Refining a minibinder against a bacterial VOC domain protein

The surface this binder covers, on a bacterial VOC domain-containing protein, is a largely hydrophobic patch of beta sheet with an exposed edge strand and flanking loops. Every complex described here is modeled, and every binding outcome is a prediction rather than a measurement.

Target sequence: MRMNFQHLGLTVAEESDIREFYQDILKMDIQREFTLNRRQARQIFNEDRDIKIVVGTIGDLSVELFMADEKCKTVCEHVCISVADRQAVIDACQANNFPITIIERKPFDIVFIRDKTGNLFEIKEEE

Starting binder, 85 residues: GIDTPGEMEAFIQRVAARVKREFPDISDRNAYFIGEQILYVFRNFDFREPTKLRYIHDGKVYHFLLRRDKNGEPQIKMRMEILPQ

A model of the two together, with the target as the first chain:
Amino acid sequence: MRMNFQHLGLTVAEESDIREFYQDILKMDIQREFTLNRRQARQIFNEDRDIKIVVGTIGDLSVELFMADEKCKTVCEHVCISVADRQAVIDACQANNFPITIIERKPFDIVFIRDKTGNLFEIKEEE
Amino acid sequence: GIDTPGEMEAFIQRVAARVKREFPDISDRNAYFIGEQILYVFRNFDFREPTKLRYIHDGKVYHFLLRRDKNGEPQIKMRMEILPQ
Repeated sequence: MRMNFQHLGLTVAEESDIREFYQDILKMDIQREFTLNRRQARQIFNEDRDIKIVVGTIGDLSVELFMADEKCKTVCEHVCISVADRQAVIDACQANNFPITIIERKPFDIVFIRDKTGNLFEIKEEE
Repeated sequence: GIDTPGEMEAFIQRVAARVKREFPDISDRNAYFIGEQILYVFRNFDFREPTKLRYIHDGKVYHFLLRRDKNGEPQIKMRMEILPQ
């Protein structure tokens, strides 16, 4: 039996992250928005409110951003993305004031970036 | 330990509290994110040698030196520098 990836769901608590991080840094192609009403949100996510969802892609990755007042707790779950020029991503995050974590390790440092909500992305250089 | 969700949250909160005491201008959110990244290192690295971590935000670099002492307990040294504009 073959398993197929369908999408990545992320919680976003800062609306400005959509343009400033997902579109500007990660080059997300936003395709649509919709709202789960309170009843659907309660049934699916145990949330007693309407939930706005932004849907699109980052490269080949299908992504759904769930708008919320705060992120539910997970510890350092992250997505790893390879890019042609990792330093350009670091520079863009610094210039636009998104958090960057660099952990020194041989042979290559580990680099994480975060949107304002705290969604974590590990950035690697393409080989 | 730092193996259960409760222990992990307690660790993050302790680190965040130290970061806020050491660097009073840091936001609660950034102090928490630092706590998460430091926890990640303590959970995933073997500490044959100390590990250096940098957190970069708001024109500042927060430097952390992470190690385990002889009893295996996490030890953290921290300093901050302001980046040239």

The binder's first strand pairs with the target's edge strand, from Ile100 to Glu104. Its second helix lies across target Phe112, Arg114 and Leu120, and both helices approach the target loop from Lys73 to Cys76. Below, residues numbered 73 or higher are the target's, except binder Leu83, and lower numbers are the binder's. Each trial mutates the current lead, initially the starting design.

The first trial is Tyr40Ile/His57Glu. Tyr40 rests on target Cys76, Ile103 and Phe112, while His57 hydrogen-bonds to Asn97 and lies against Phe98 and Pro99. The pair is predicted to be inconsequential for binding. Ile40 keeps only Cys76, Glu57 keeps only Pro99, and binder Asp58 lets go of Asn97. The contacts do not explain why these losses are tolerated.

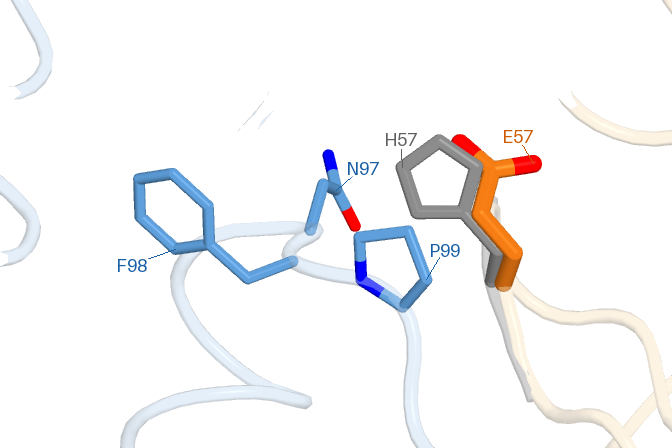
His57Glu beside target Asn97, Phe98 and Pro99, with the old side chain gray, the new one orange and target residues blue. In every panel, a dashed line is a polar contact in that particular model; some don't hold up in repeat predictions, and the text doesn't count them.

In Glu36Ile/Arg54Leu, the original side chains form salt bridges with target Arg114 and Glu104, respectively. Modeled binding is essentially unaltered. Both bridges disappear, but Leu54 retains the backbone hydrogen bond to Ile102, suggesting that strand pairing matters more here than charge.

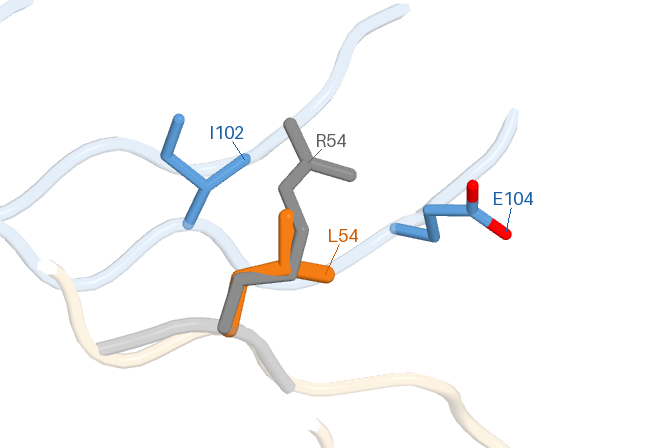
Arg54Leu with target Ile102 and Glu104.

Tyr55Phe/Asp58Glu changes a ring lying on target Pro99 and a loop residue hydrogen-bonded to Asn97. Predicted affinity roughly equals the lead's. Phe55 still covers Pro99, so the hydroxyl seems dispensable, and Glu58 holds Asn97 through its backbone alone.

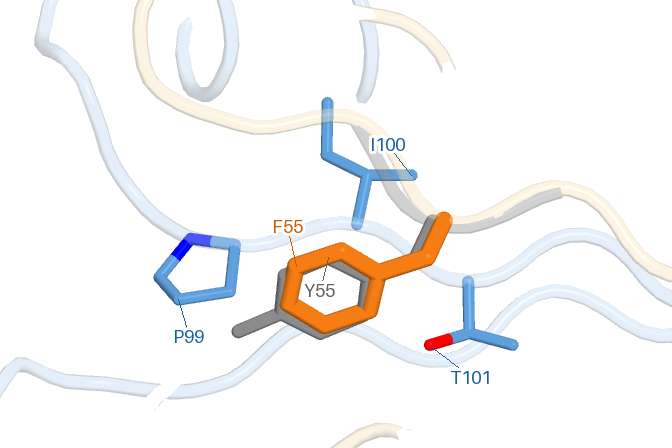
Tyr55Phe with target Pro99, Ile100 and Thr101.

Arg54Leu/Leu83Asn again removes the bridge to target Glu104, along with a leucine that grazes Gln94. The binder is expected to be neither tighter nor looser. Asn83 gains a hydrogen bond to Gln94 while His57 loses one to Asn97, perhaps an even exchange. The starting design remains the lead.

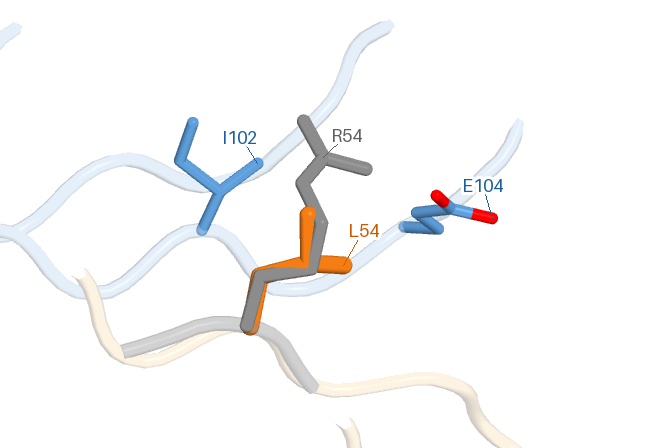
Arg54Leu alongside target Ile102 and Glu104.

Next comes Phe33Asn/Ile56Tyr. Phe33 sits against target Arg114 and Gly118, and Ile56 touches Gln94 while pairing with the Ile100 backbone. The prediction is beneficial, and this becomes the current lead. Asn33 hydrogen-bonds to Arg114, Tyr56 spreads over Ile100 and Ile102, and binder Glu36 now reaches Cys76. A polar partner for arginine and a ring over aliphatic side chains both make sense, but their contributions cannot be separated.

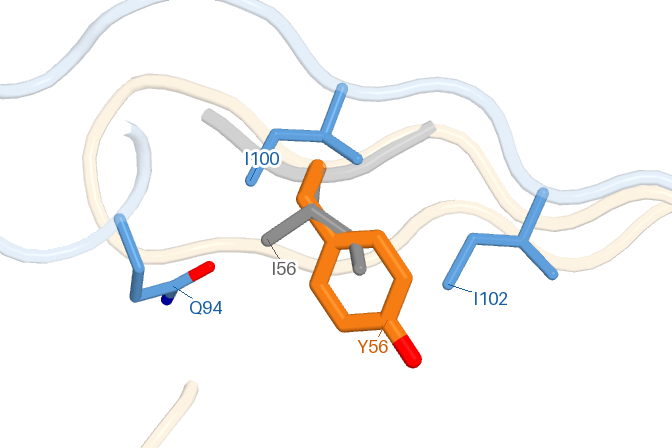
Ile56Tyr with target Gln94, Ile100 and Ile102.

Leu53Met/His57Val alters the leucine resting on target Thr101 and Ile103 and the histidine on the Asn97 loop. Modeled binding is impaired. Met53 keeps the leucine's partners, whereas Val57 only brushes the loop, making it the likelier cause.

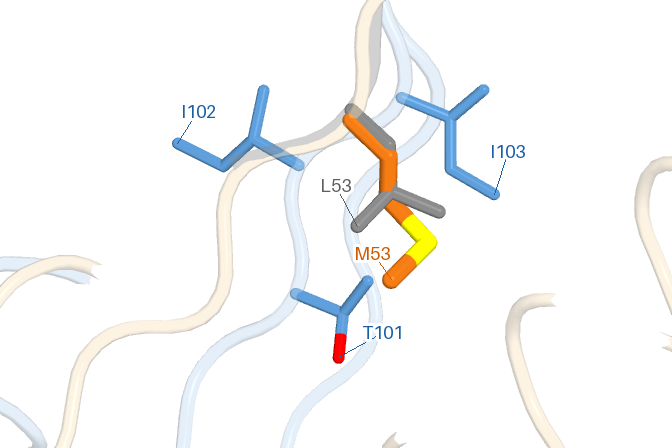
Leu53Met with target Thr101, Ile102 and Ile103.

Tyr56Ile/His57Ile replaces the neighboring rings covering target Ile100, Ile102 and the Asn97 loop. Predicted affinity trails the lead's. Ile56 retains only the backbone pairing, and Ile57 touches the loop without hydrogen-bonding to it. Either loss could be responsible.

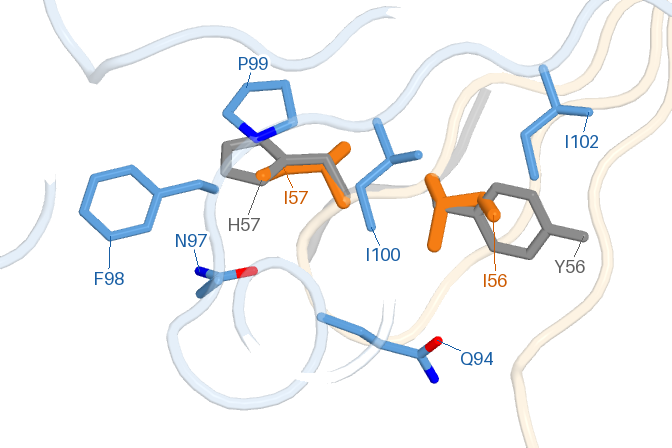
Tyr56Ile/His57Ile with target Gln94, Asn97, Phe98, Pro99, Ile100 and Ile102.

In Met8Ile/Arg54Thr, the methionine contacts target Val75, and the arginine lies along Ile102 to reach Glu104. The model suggests a looser binder. Thr54 keeps just its backbone bond, and although Ile8 still meets Val75, binder Ile12 no longer does. Since leucine was tolerated at 54, the missing salt bridge alone is an unlikely explanation.

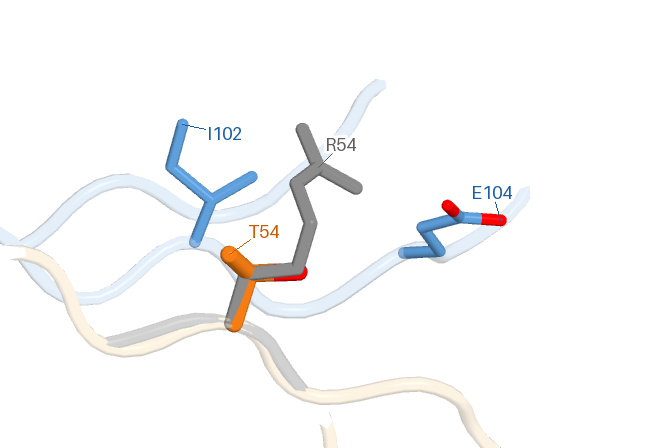
Arg54Thr with target Ile102 and Glu104.

Leu53Lys/Tyr55Ala changes the strand residues facing target Thr101, Ile103 and Pro99. The predicted effect is severely harmful, and no reliable binding arrangement emerges. Putting a charge against a hydrophobic patch while removing a nearby ring plausibly undermines the strand's seating.

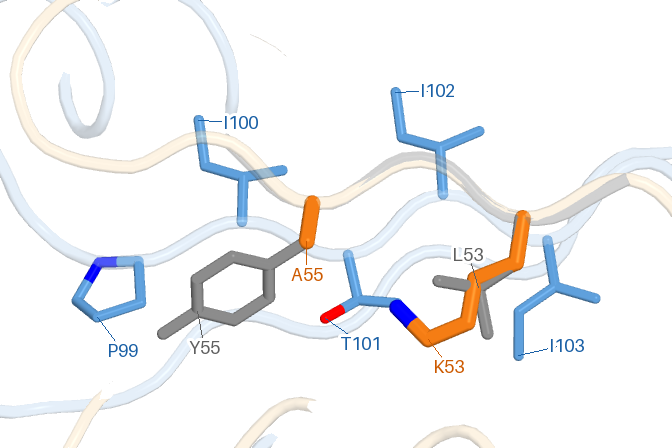
Leu53Lys/Tyr55Ala, laid onto the earlier design's pose, with target Pro99 through Ile103.

Leu53Met/His57Ser revisits the contacts with target Thr101, Ile103 and the Asn97 loop. Computed binding weakens. Met53 again preserves its contacts, and Ser57 scarcely reaches the loop. Small residues at 57 look suspect, though methionine has not been tested without one.

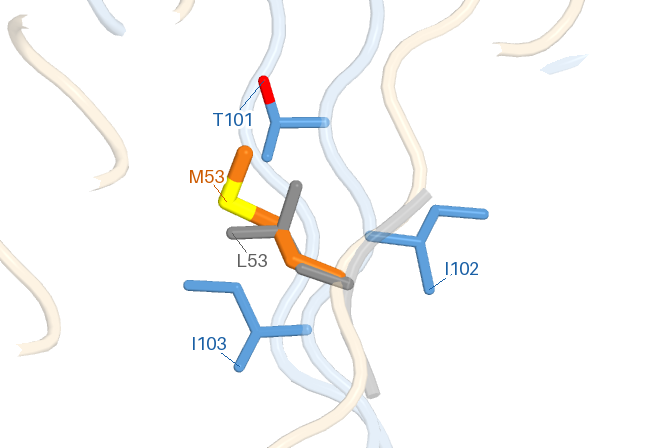
Leu53Met against target Thr101, Ile102 and Ile103.

Asn33His/Tyr55Leu replaces a hydrogen-bond partner of target Arg114 and the ring on Pro99. Predicted affinity falls far below the lead's. His33 touches Arg114 without bonding, Leu55 leaves Pro99, and binder Glu36 loses Cys76. Together with the alanine and phenylalanine variants, this hints that position 55 needs an aromatic ring.

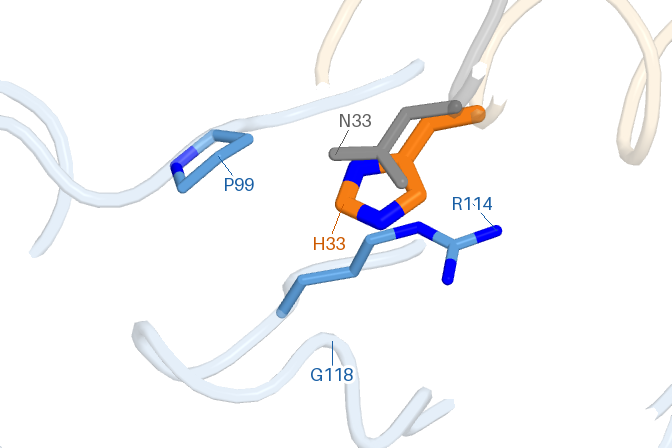
Asn33His with target Pro99, Arg114 and Gly118.

Tyr40Phe/Tyr56Phe removes the hydroxyls from one ring on target Cys76, Ile103 and Phe112 and another on Ile100 and Ile102. The binder is likely about as tight as before. Phe40 gives up Cys76, but the other ring contacts survive, so neither hydroxyl appears important. The lead is still Phe33Asn/Ile56Tyr.

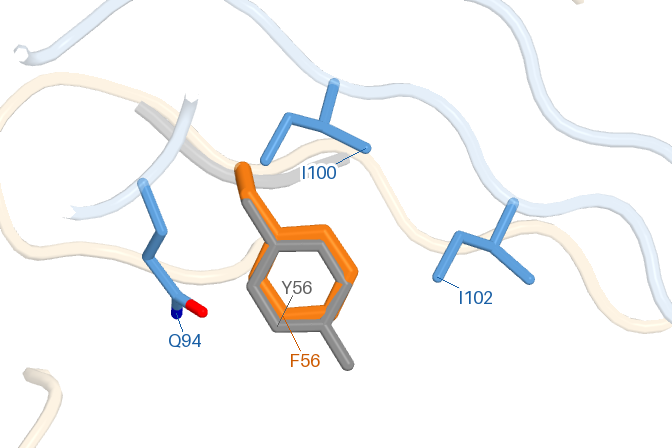
Tyr56Phe with target Gln94, Ile100 and Ile102.

In Gln37Met/Phe45Trp, the glutamine sits among target Thr101, Phe112 and Leu120 and hydrogen-bonds to Arg114, while the phenylalanine meets Ile103, Arg105 and Ile110. The pair is predicted to benefit binding and is carried forward. Met37 gives up the hydrogen bond but probably suits its greasy surroundings better than an amide, and Trp45 keeps the same partners.

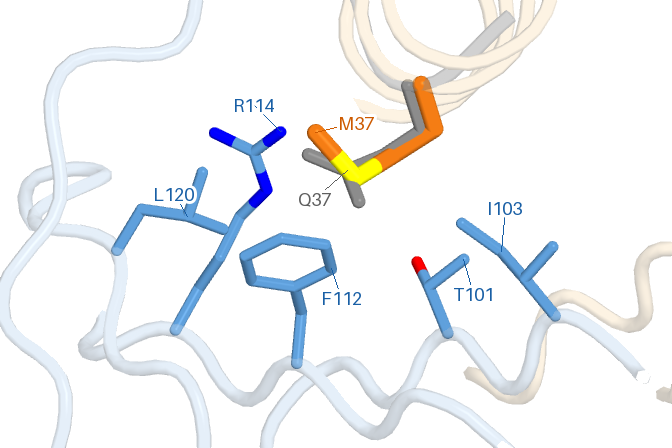
Gln37Met with target Thr101, Ile103, Phe112, Arg114 and Leu120.

Trp45Phe/Asp58Asn restores the smaller ring at target Ile103, Arg105 and Ile110 and neutralizes a partner of Asn97. Modeled binding is about the same, so the lead stands. Both positions retain their contacts, which points to Met37 as the main source of the preceding gain.

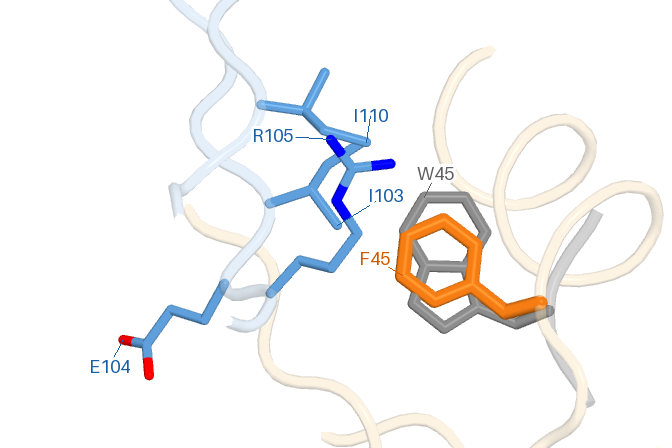
Trp45Phe with target Ile103, Glu104, Arg105 and Ile110.

Tyr32Arg/His57Ser changes the ring against target Lys73 and the histidine on the Asn97 loop. Predicted affinity lags far behind the lead's. Arg32 finds no stable partner, Ser57 hardly touches Asn97, and binder Glu9 and Glu36 lose Lys73 and Cys76. Repulsion between arginine and lysine may compound the loss at 57.

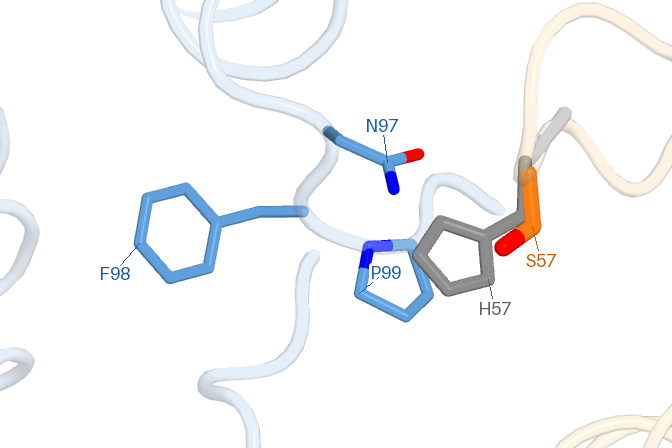
His57Ser with target Asn97, Phe98 and Pro99.

Tyr56Ile/His57Phe returns to the rings over target Ile100, Ile102 and the Asn97 loop. The binder is expected to be no tighter or looser, and the lead is kept. Ile56 contacts Gln94 and Ile100, while Phe57 lies on Asn97 and Pro99 without a hydrogen bond. Compared with Tyr56Ile/His57Ile on an earlier lead, this suggests that a flat ring can stand in for histidine.

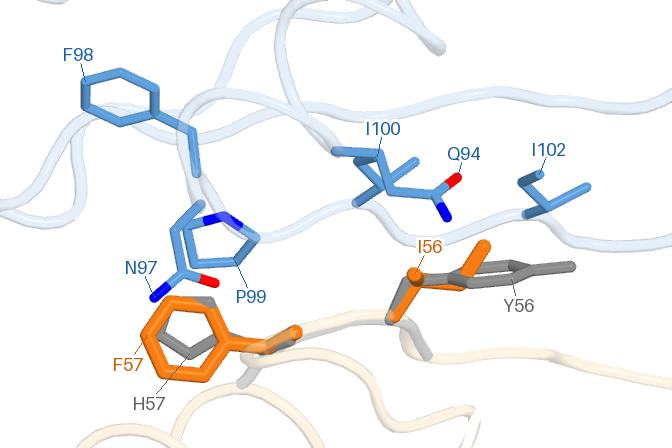
Tyr56Ile/His57Phe with target Gln94, Asn97, Phe98, Pro99, Ile100 and Ile102.

In Glu36Ala/Lys52Tyr, the glutamate links target Cys76 and Arg114, and the lysine pairs with the Glu104 backbone. The modeled effect is harmful. Tyr52 preserves the pairing, but Ala36 loses both links and binder Arg54 leaves Glu104. Glu36 may matter more now that it also holds Cys76, which it did not when isoleucine was tolerated.

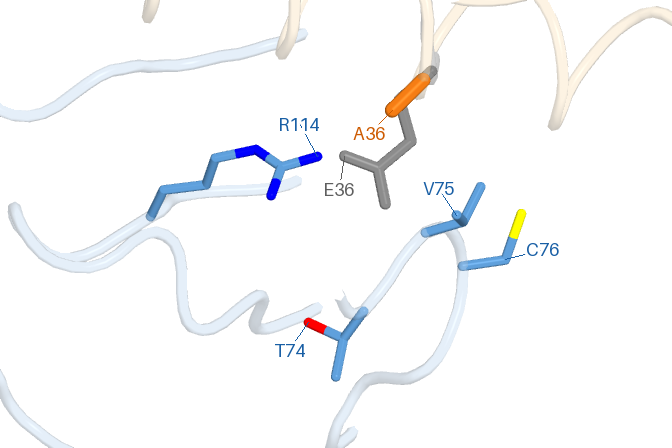
Glu36Ala with target Thr74, Val75, Cys76 and Arg114.

Glu36Asp/Arg54Tyr alters the salt-bridge partners of target Arg114 and Glu104. Computed binding declines. Asp36 keeps the glutamate's interactions and Tyr54 hydrogen-bonds to Glu104, though the bridges at Glu104 and from binder Glu9 to Lys73 are gone. The contacts offer no clear single cause.

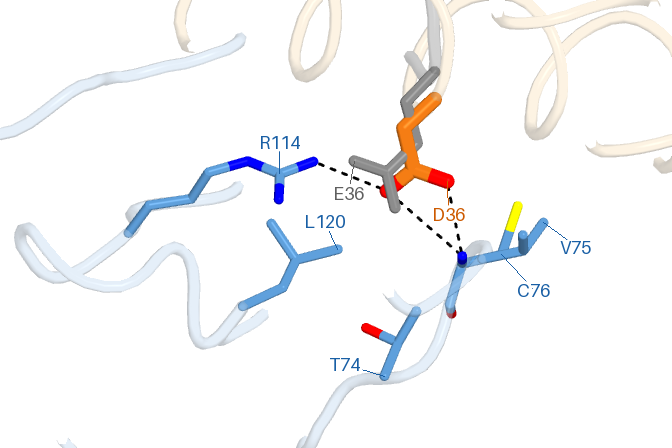
Glu36Asp with target Thr74, Val75, Cys76, Arg114 and Leu120.

Glu9Trp/Phe47Asn replaces the glutamate bridging to target Lys73 and a loop phenylalanine with no consistent target contact. Predicted affinity exceeds the lead's, and the pair is adopted. Trp9 lies against Lys73, binder Met8 regains Val75, and Tyr32 bonds to the Thr74 backbone, although Trp45 leaves Ile103. An indole suits lysine's long chain and positive charge, but an indirect contribution from Asn47, still out of contact, remains possible.

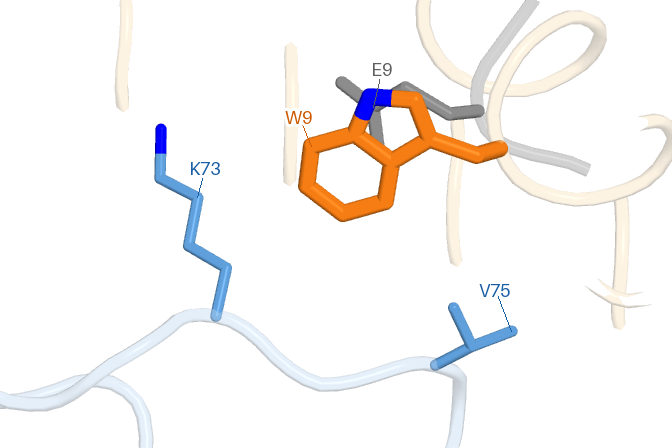
Glu9Trp with target Lys73 and Val75.

This design is the best overall, carrying Glu9Trp/Phe33Asn/Gln37Met/Phe45Trp/Phe47Asn/Ile56Tyr. It is predicted to bind far better than the start, with a confidently modeled interface.

Final binder: GIDTPGEMWAFIQRVAARVKREFPDISDRNAYNIGEMILYVFRNWDNREPTKLRYYHDGKVYHFLLRRDKNGEPQIKMRMEILPQ

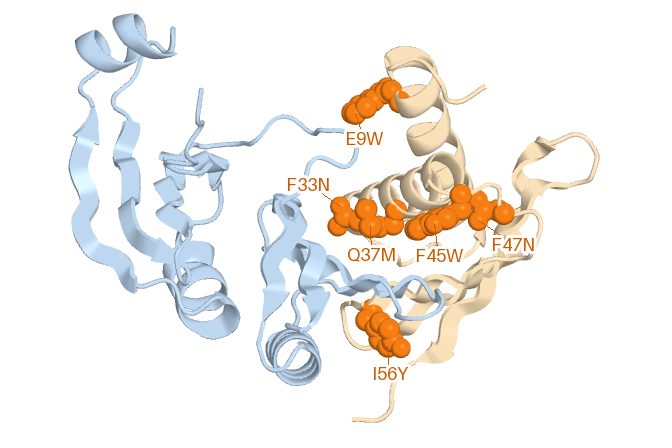
The final complex, with the target pale blue, the binder pale orange and side chains that differ from the start as orange spheres.

The predictions favor a binder that pairs with the target's edge strand and covers its hydrophobic neighbors: leucine at binder position 53, an aromatic ring at 55 over Pro99, and histidine or phenylalanine at 57. Tyrosine or phenylalanine serves at 40 and 56, and tryptophan or phenylalanine at 45. On the helices, they favor methionine at 37 against Phe112 and Leu120, Asn33 and Glu36 beside Arg114, and aromatics at 9 and 32 against Lys73. They disfavor lysine at 53, arginine at 32, loss of the ring at 55, and small residues at 36 or 57. Because the mutations came in pairs, each of these individual preferences remains an inference.